Sequence changes at the interface between a nanobody and PyrR

The starting design was a 124-residue nanobody (VHH), modelled against strands, loops and adjacent helical residues of the bacterial protein PyrR, the bifunctional pyr operon transcriptional regulator and uracil phosphoribosyltransferase. All structures and outcomes described here were computed, and none was measured by experiment.

Target sequence: MLVCSMANYLNHHLKTQNRDDVLMVGIQTGGVWVAERLHALLKLPKPLGQLNIAFYRDDFSRIGLHPHVKPSSLPLEVENHHIILVDDVLHTGRTVRAALNEIFDYGRPASVTLAVLIERNGRELPIQPNIIGCSLCVEPGKHIKLCGPESLSLEIRTLHE

Starting nanobody sequence: EVQLVESGGGLVQPGGSLRLSCAASGFTVSSDDMSWVRQAPGKGLEWIGRIFKFGRIYYNPSLKSLVTISRDNSKNTLYLQMNSLRAEDTATYYCAKYTLEADETNILEPKIYWGQGTTVTVSS

Residues are numbered sequentially along each chain, not by an antibody convention. In CDR2, Phe54 lay against target Glu119, Arg120, Asn121, Ser135 and Cys137, while Phe52 rested on target Ile132. Binder Tyr58 touched target Tyr9 and Ile131 and hydrogen-bonded to the target backbone from Asn130 to Ile132. From CDR1, Asp33 hydrogen-bonded to target Ser135. In CDR3, Asn106 and Leu108 paired backbone to backbone with target Ile156 and Leu154, respectively. Framework residues Trp47 and Pro61 met the target's helical Tyr9 and His12. Each variant was made from the running best, initially this design, and compared with it.

1. Introduced together, F54L, Y58F, L100M and P110V gave a predicted affinity that was severely compromised. The variant could not be placed reliably on the target, so its contacts were unknown. Y58F removed the hydroxyl available for bonding to the target backbone, and F54L removed the ring lying against target Glu119 to Asn121. The other changes altered side chains that had touched target Cys134 and Met1. Any of these could have contributed, and the starting design was retained.

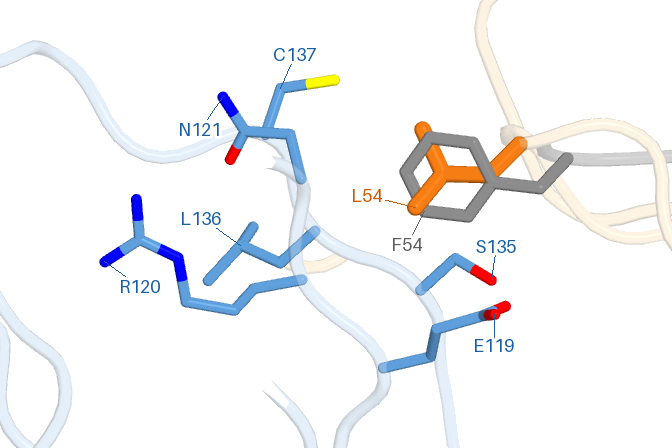
F54L beside target Glu119, Arg120, Asn121, Ser135 and Cys137, with the old side chain in gray, the new one in orange and target residues in blue. Here and below, any dashes link polar atoms that lie close in one sampled model; the text follows the consensus of the predictions, so the two can differ.

2. The interaction made by the F52D, R56Y, N106E and L108Y variant was predicted to lose much of its strength against the running best. No dependable binding arrangement emerged. Binder Phe52 and Arg56 had both rested on target Ile132, while Asn106 and Leu108 had paired with the target strand carrying Leu154 and Ile156. A charged aspartate would be expected to suit the nonpolar Ile132 poorly, but its effect could not be separated from the rest. None of the changes was kept.

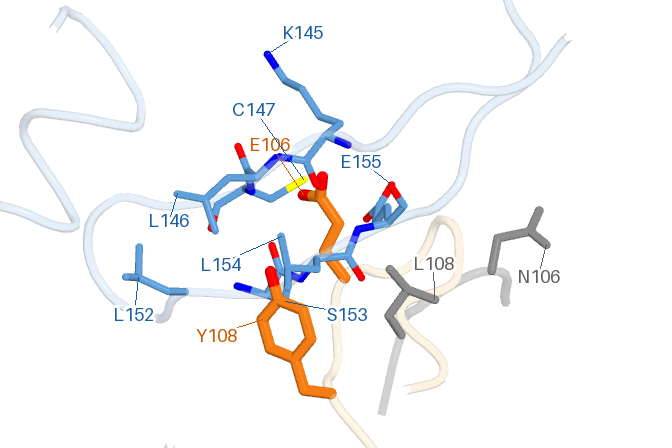
N106E and L108Y, with the variant laid onto the earlier design's pose, near target Lys145 to Cys147 and Leu152 to Glu155.

3. When K53Q, F54A, L100F and N106Y were tried, modelled binding to the target dropped. Binder Phe100 reached beyond target Cys134 to Leu2, Ile118, Leu136 and Leu154. Binder Gln53 gained a hydrogen bond to the target Ser135 backbone, and Tyr106 preserved the backbone pairing. Binder Ala54, however, kept none of the phenylalanine's contacts, and Tyr58 lost its bond to target Ile131. The losses in CDR2 may have outweighed the added packing in CDR3, and the set was discarded.

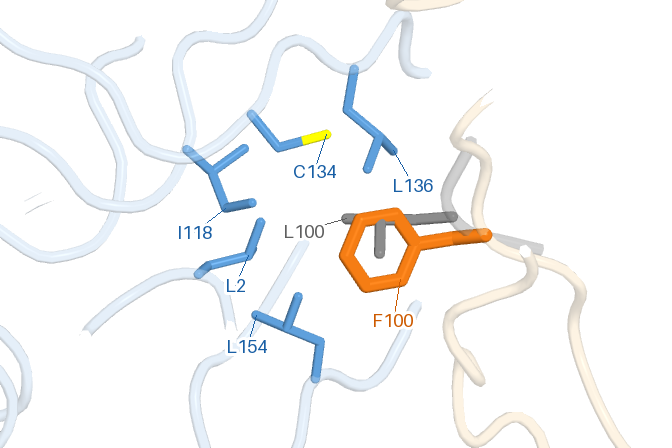
L100F among target Leu2, Ile118, Cys134, Leu136 and Leu154.

4. With R56T, the modelled complex seemed more tightly bound. In CDR2, the arginine had hydrogen-bonded to the backbone of target Pro129 and leaned on Ile132, whereas threonine kept only the Ile132 contact. The contacts alone therefore did not explain the gain, although a neutral side chain may be easier to accommodate beside this nonpolar loop residue than a long, charged one. This variant became the running best.

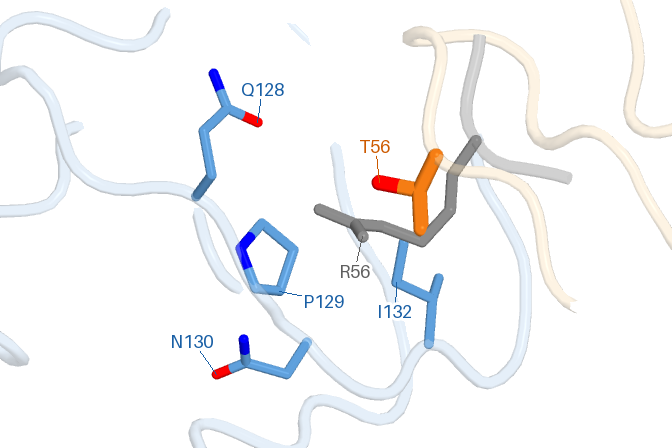
R56T beside target Gln128, Pro129, Asn130 and Ile132.

5. Introduced into the binder, T105S gave a predicted affinity that was essentially conserved. Neither threonine nor serine at this CDR3 position made a lasting contact with the target, so the deleted methyl group probably had little to contribute. Thr105 was retained.

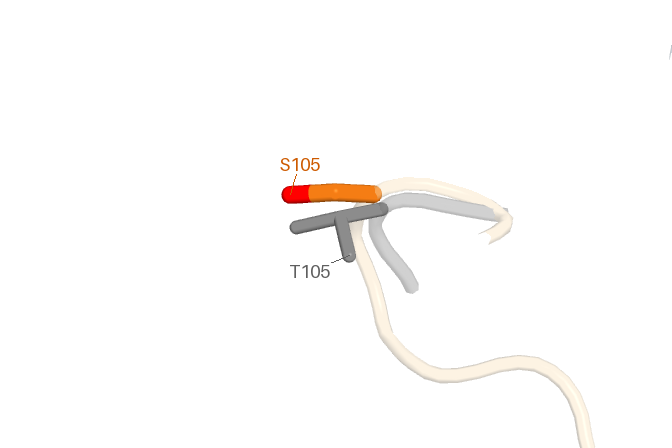
T105S, with no target residue close enough to be drawn.

6. The interaction made by the F54S variant lost a great deal of computed strength against the running best. Binder Phe54 had spanned two target segments, Glu119 to Asn121 and Ser135 to Cys137, and with serine the nanobody could no longer be positioned with confidence. This isolated change suggested that the broad ring was an anchor that a small polar group could not replace, even among largely polar neighbours. Phe54 stayed.

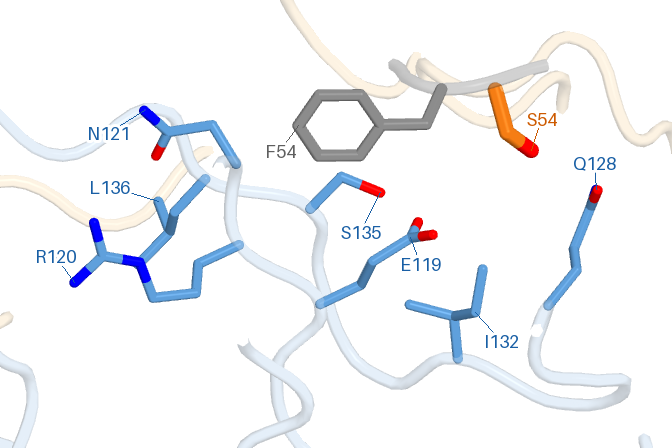
F54S with target Glu119, Arg120, Asn121, Ser135 and Leu136.

7. When K53N was tried, predicted binding held roughly steady. The CDR2 lysine had touched target Ser135 and Cys137, while the shorter asparagine reached only Ser135. Binder Pro110 also lost contact with target Met1. Neither the lost contacts nor the positive charge appeared essential, but the change brought no clear benefit and was not adopted.

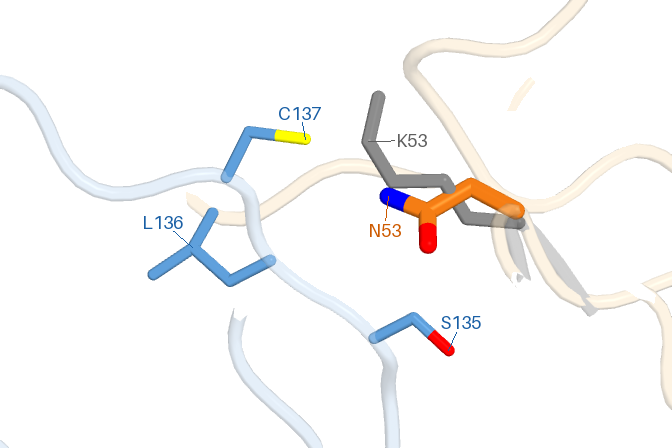
K53N beside target Ser135, Leu136 and Cys137.

8. With K53T, the complex seemed more tightly bound in the model. The lysine's packing against target Ser135 and Cys137 gave way to a hydrogen bond from the binder's own backbone to Ser135. Asparagine had also removed the charge without helping, so the gain may have come from threonine's compact, branched shape settling the loop. K53T was carried forward alongside R56T.

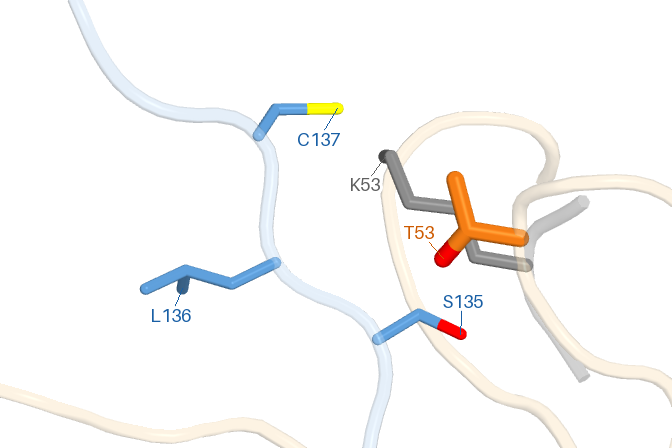
K53T beside target Ser135, Leu136 and Cys137.

9. Introduced together, S31N, D32Y, N106G and E109T improved the predicted affinity. In CDR1, Asn31 packed against target Cys137, which serine had only grazed. In CDR3, Gly106 gave up packing on target Ile156 but kept the backbone hydrogen bond, which needs no side chain. Binder positions 32 and 109 had no persistent target contact before or after, and Thr53 lost its bond to target Ser135. No single change could be credited, and all four entered the running best.

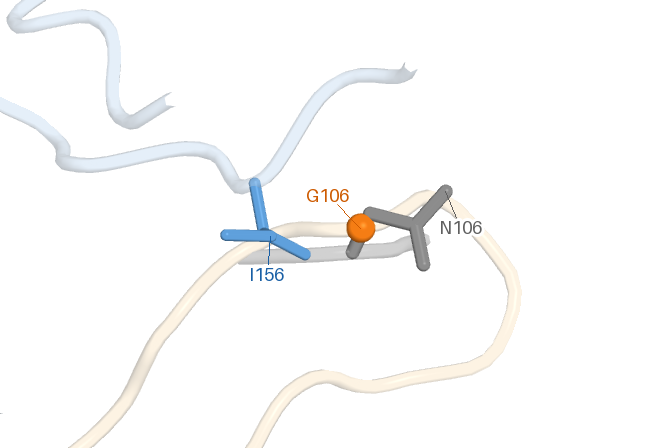
N106G beside target Ile156.

10. The interaction made by the Y98H variant was predicted to keep about the strength of the running best. The CDR3 tyrosine had lain against target Leu2 and Cys134, whereas histidine found no stable partner. Binder Tyr58 lost its bond to target Ile131 and Pro110 left target Met1, while Leu100 gained contact with target Leu136. Either that gain compensated or the lost contacts mattered little. Tyr98 was retained.

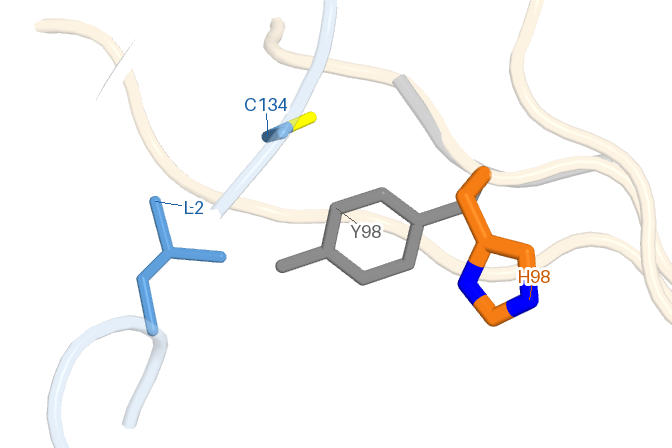
Y98H beside target Leu2 and Cys134.

11. When T99S was tried, modelled binding stayed about level. The CDR3 threonine had only brushed target Leu136, and serine made no sustained contact. Binder Leu100 again picked up Leu136 as Tyr98 parted from target Leu2 and Cys134, suggesting that this stretch of the loop could trade contacts at little cost. The running best was unchanged.

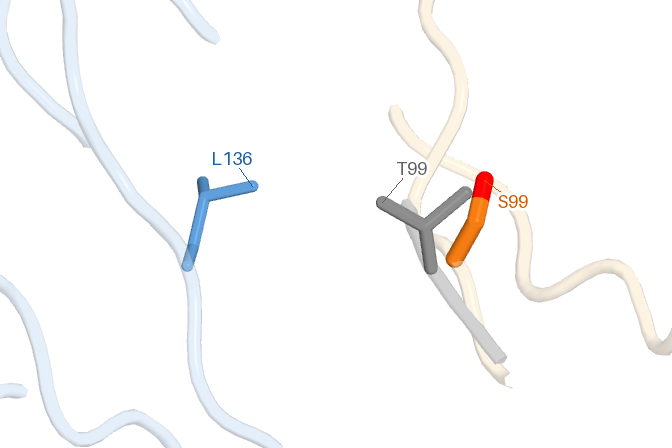
T99S beside target Leu136.

12. With T56F, the computed complex seemed more loosely bound. In the running best, binder Thr56 now hydrogen-bonded to target Gln128 as well as touching Ile132. Phenylalanine packed against target Asn130 and Ile132 but had no polar group to offer. This partly polar loop appeared to suit a bulky hydrophobic ring less well, and Thr56 was kept.

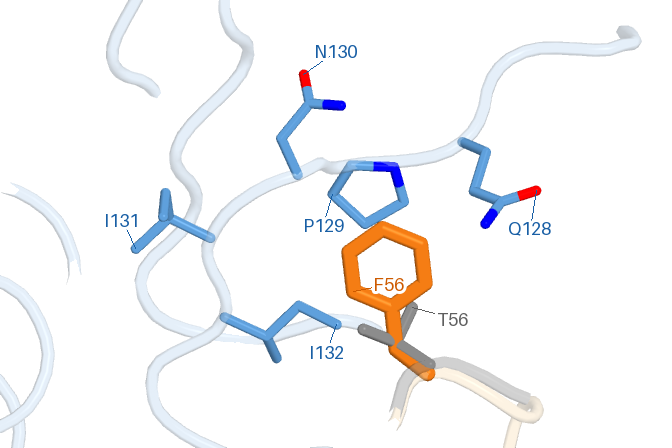
T56F beside the target segment from Gln128 to Ile132.

13. Introduced into the binder, L108D gave a predicted affinity that was greatly compromised. The leucine had lain along target Leu154, Glu155 and Ile156 while its backbone bonded to Leu154. Aspartate lost all of this and only skimmed target Met1. The nanobody shifted, with Tyr58 losing its packing on target Ile131 and Tyr98 on target Leu2 and Cys134. The likely cause was the cost of placing a carboxylate against a hydrophobic strand surface. The change was rejected.

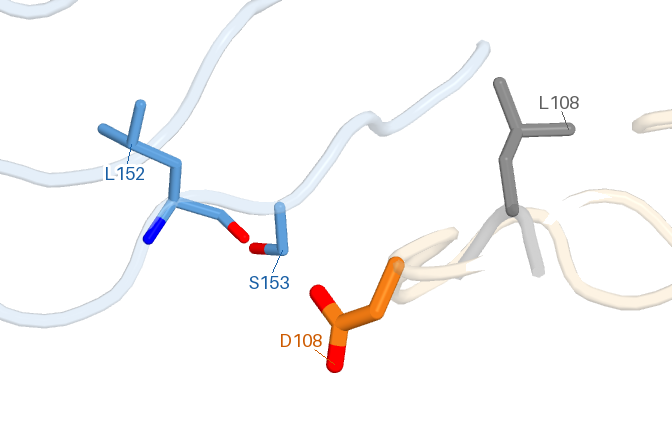
L108D, with the old binder laid onto the new pose, near target Leu152 and Ser153.

14. The interaction made by the F54Y, T56S, Y58N and P110L variant was predicted to be far weaker than that of the running best. Its placement was too uncertain to assign contacts. Y58N removed the ring that had met target Tyr9 and Ile131, and F54Y added a hydroxyl that might have crowded target Glu119 to Asn121. The remaining changes altered the partners of target Gln128, Ile132 and Met1. Their separate effects were unresolved, and none was carried forward.

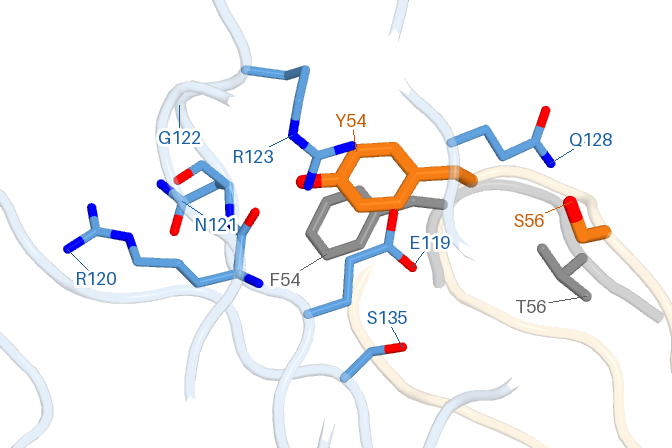
F54Y and T56S, with the variant laid onto the earlier design's pose, near target Glu119 to Arg123, Gln128 and Ser135.

15. When T56Q was tried, binding held about steady in the model. Glutamine kept the contact with target Ile132 and exchanged threonine's hydrogen bond to target Gln128 for one to the Pro129 backbone. The original arginine had made these same contacts yet fared worse than threonine, albeit in an earlier background. This suggested that a neutral, polar side chain mattered more here than a short one. Thr56 remained.

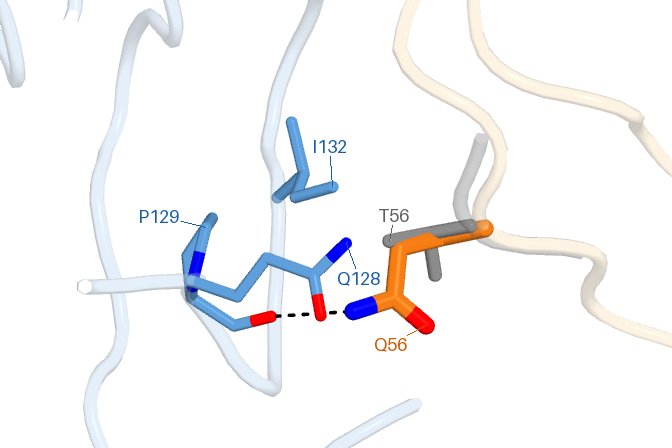
T56Q beside target Gln128, Pro129 and Ile132.

The best design overall was variant 9, carrying S31N, D32Y, K53T, R56T, N106G and E109T. It was predicted to bind far better than the starting design, and its interface was modelled with confidence.

Final nanobody sequence: EVQLVESGGGLVQPGGSLRLSCAASGFTVSNYDMSWVRQAPGKGLEWIGRIFTFGTIYYNPSLKSLVTISRDNSKNTLYLQMNSLRAEDTATYYCAKYTLEADETGILTPKIYWGQGTTVTVSS

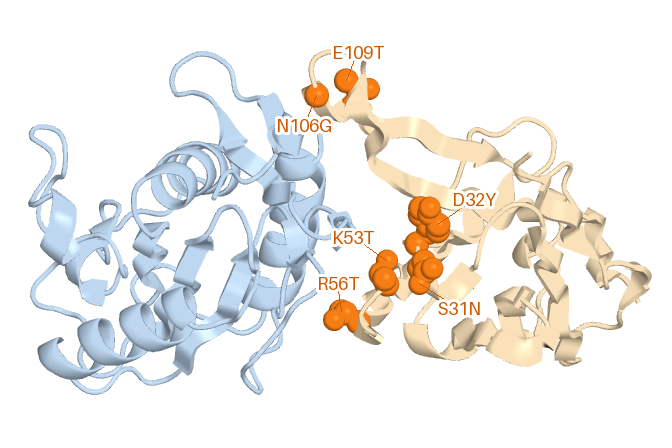
The whole final complex, with the target in pale blue, the binder in pale orange and the side chains that differ from the start as orange spheres.

Taken together, the predictions favored a binder with phenylalanine at position 54, bridging the target segments around Arg120 and Ser135, and a hydrophobic leucine at 108, lying along target Leu154 to Ile156. Binder Tyr58 and Asp33 supplied hydrogen bonds to the target backbone and Phe52 covered target Ile132, although none of these was tested alone. Around this core, the predictions favored threonine at binder position 53 and a neutral hydrogen-bonding residue, threonine or glutamine, at 56. Position 106 kept its backbone pairing without a side chain, and positions 98, 99 and 105 tolerated the modest changes tried. The predictions argued against a small residue at 54, a negative charge at 108, a bulky hydrophobic ring at 56, and replacing several core contact residues at once.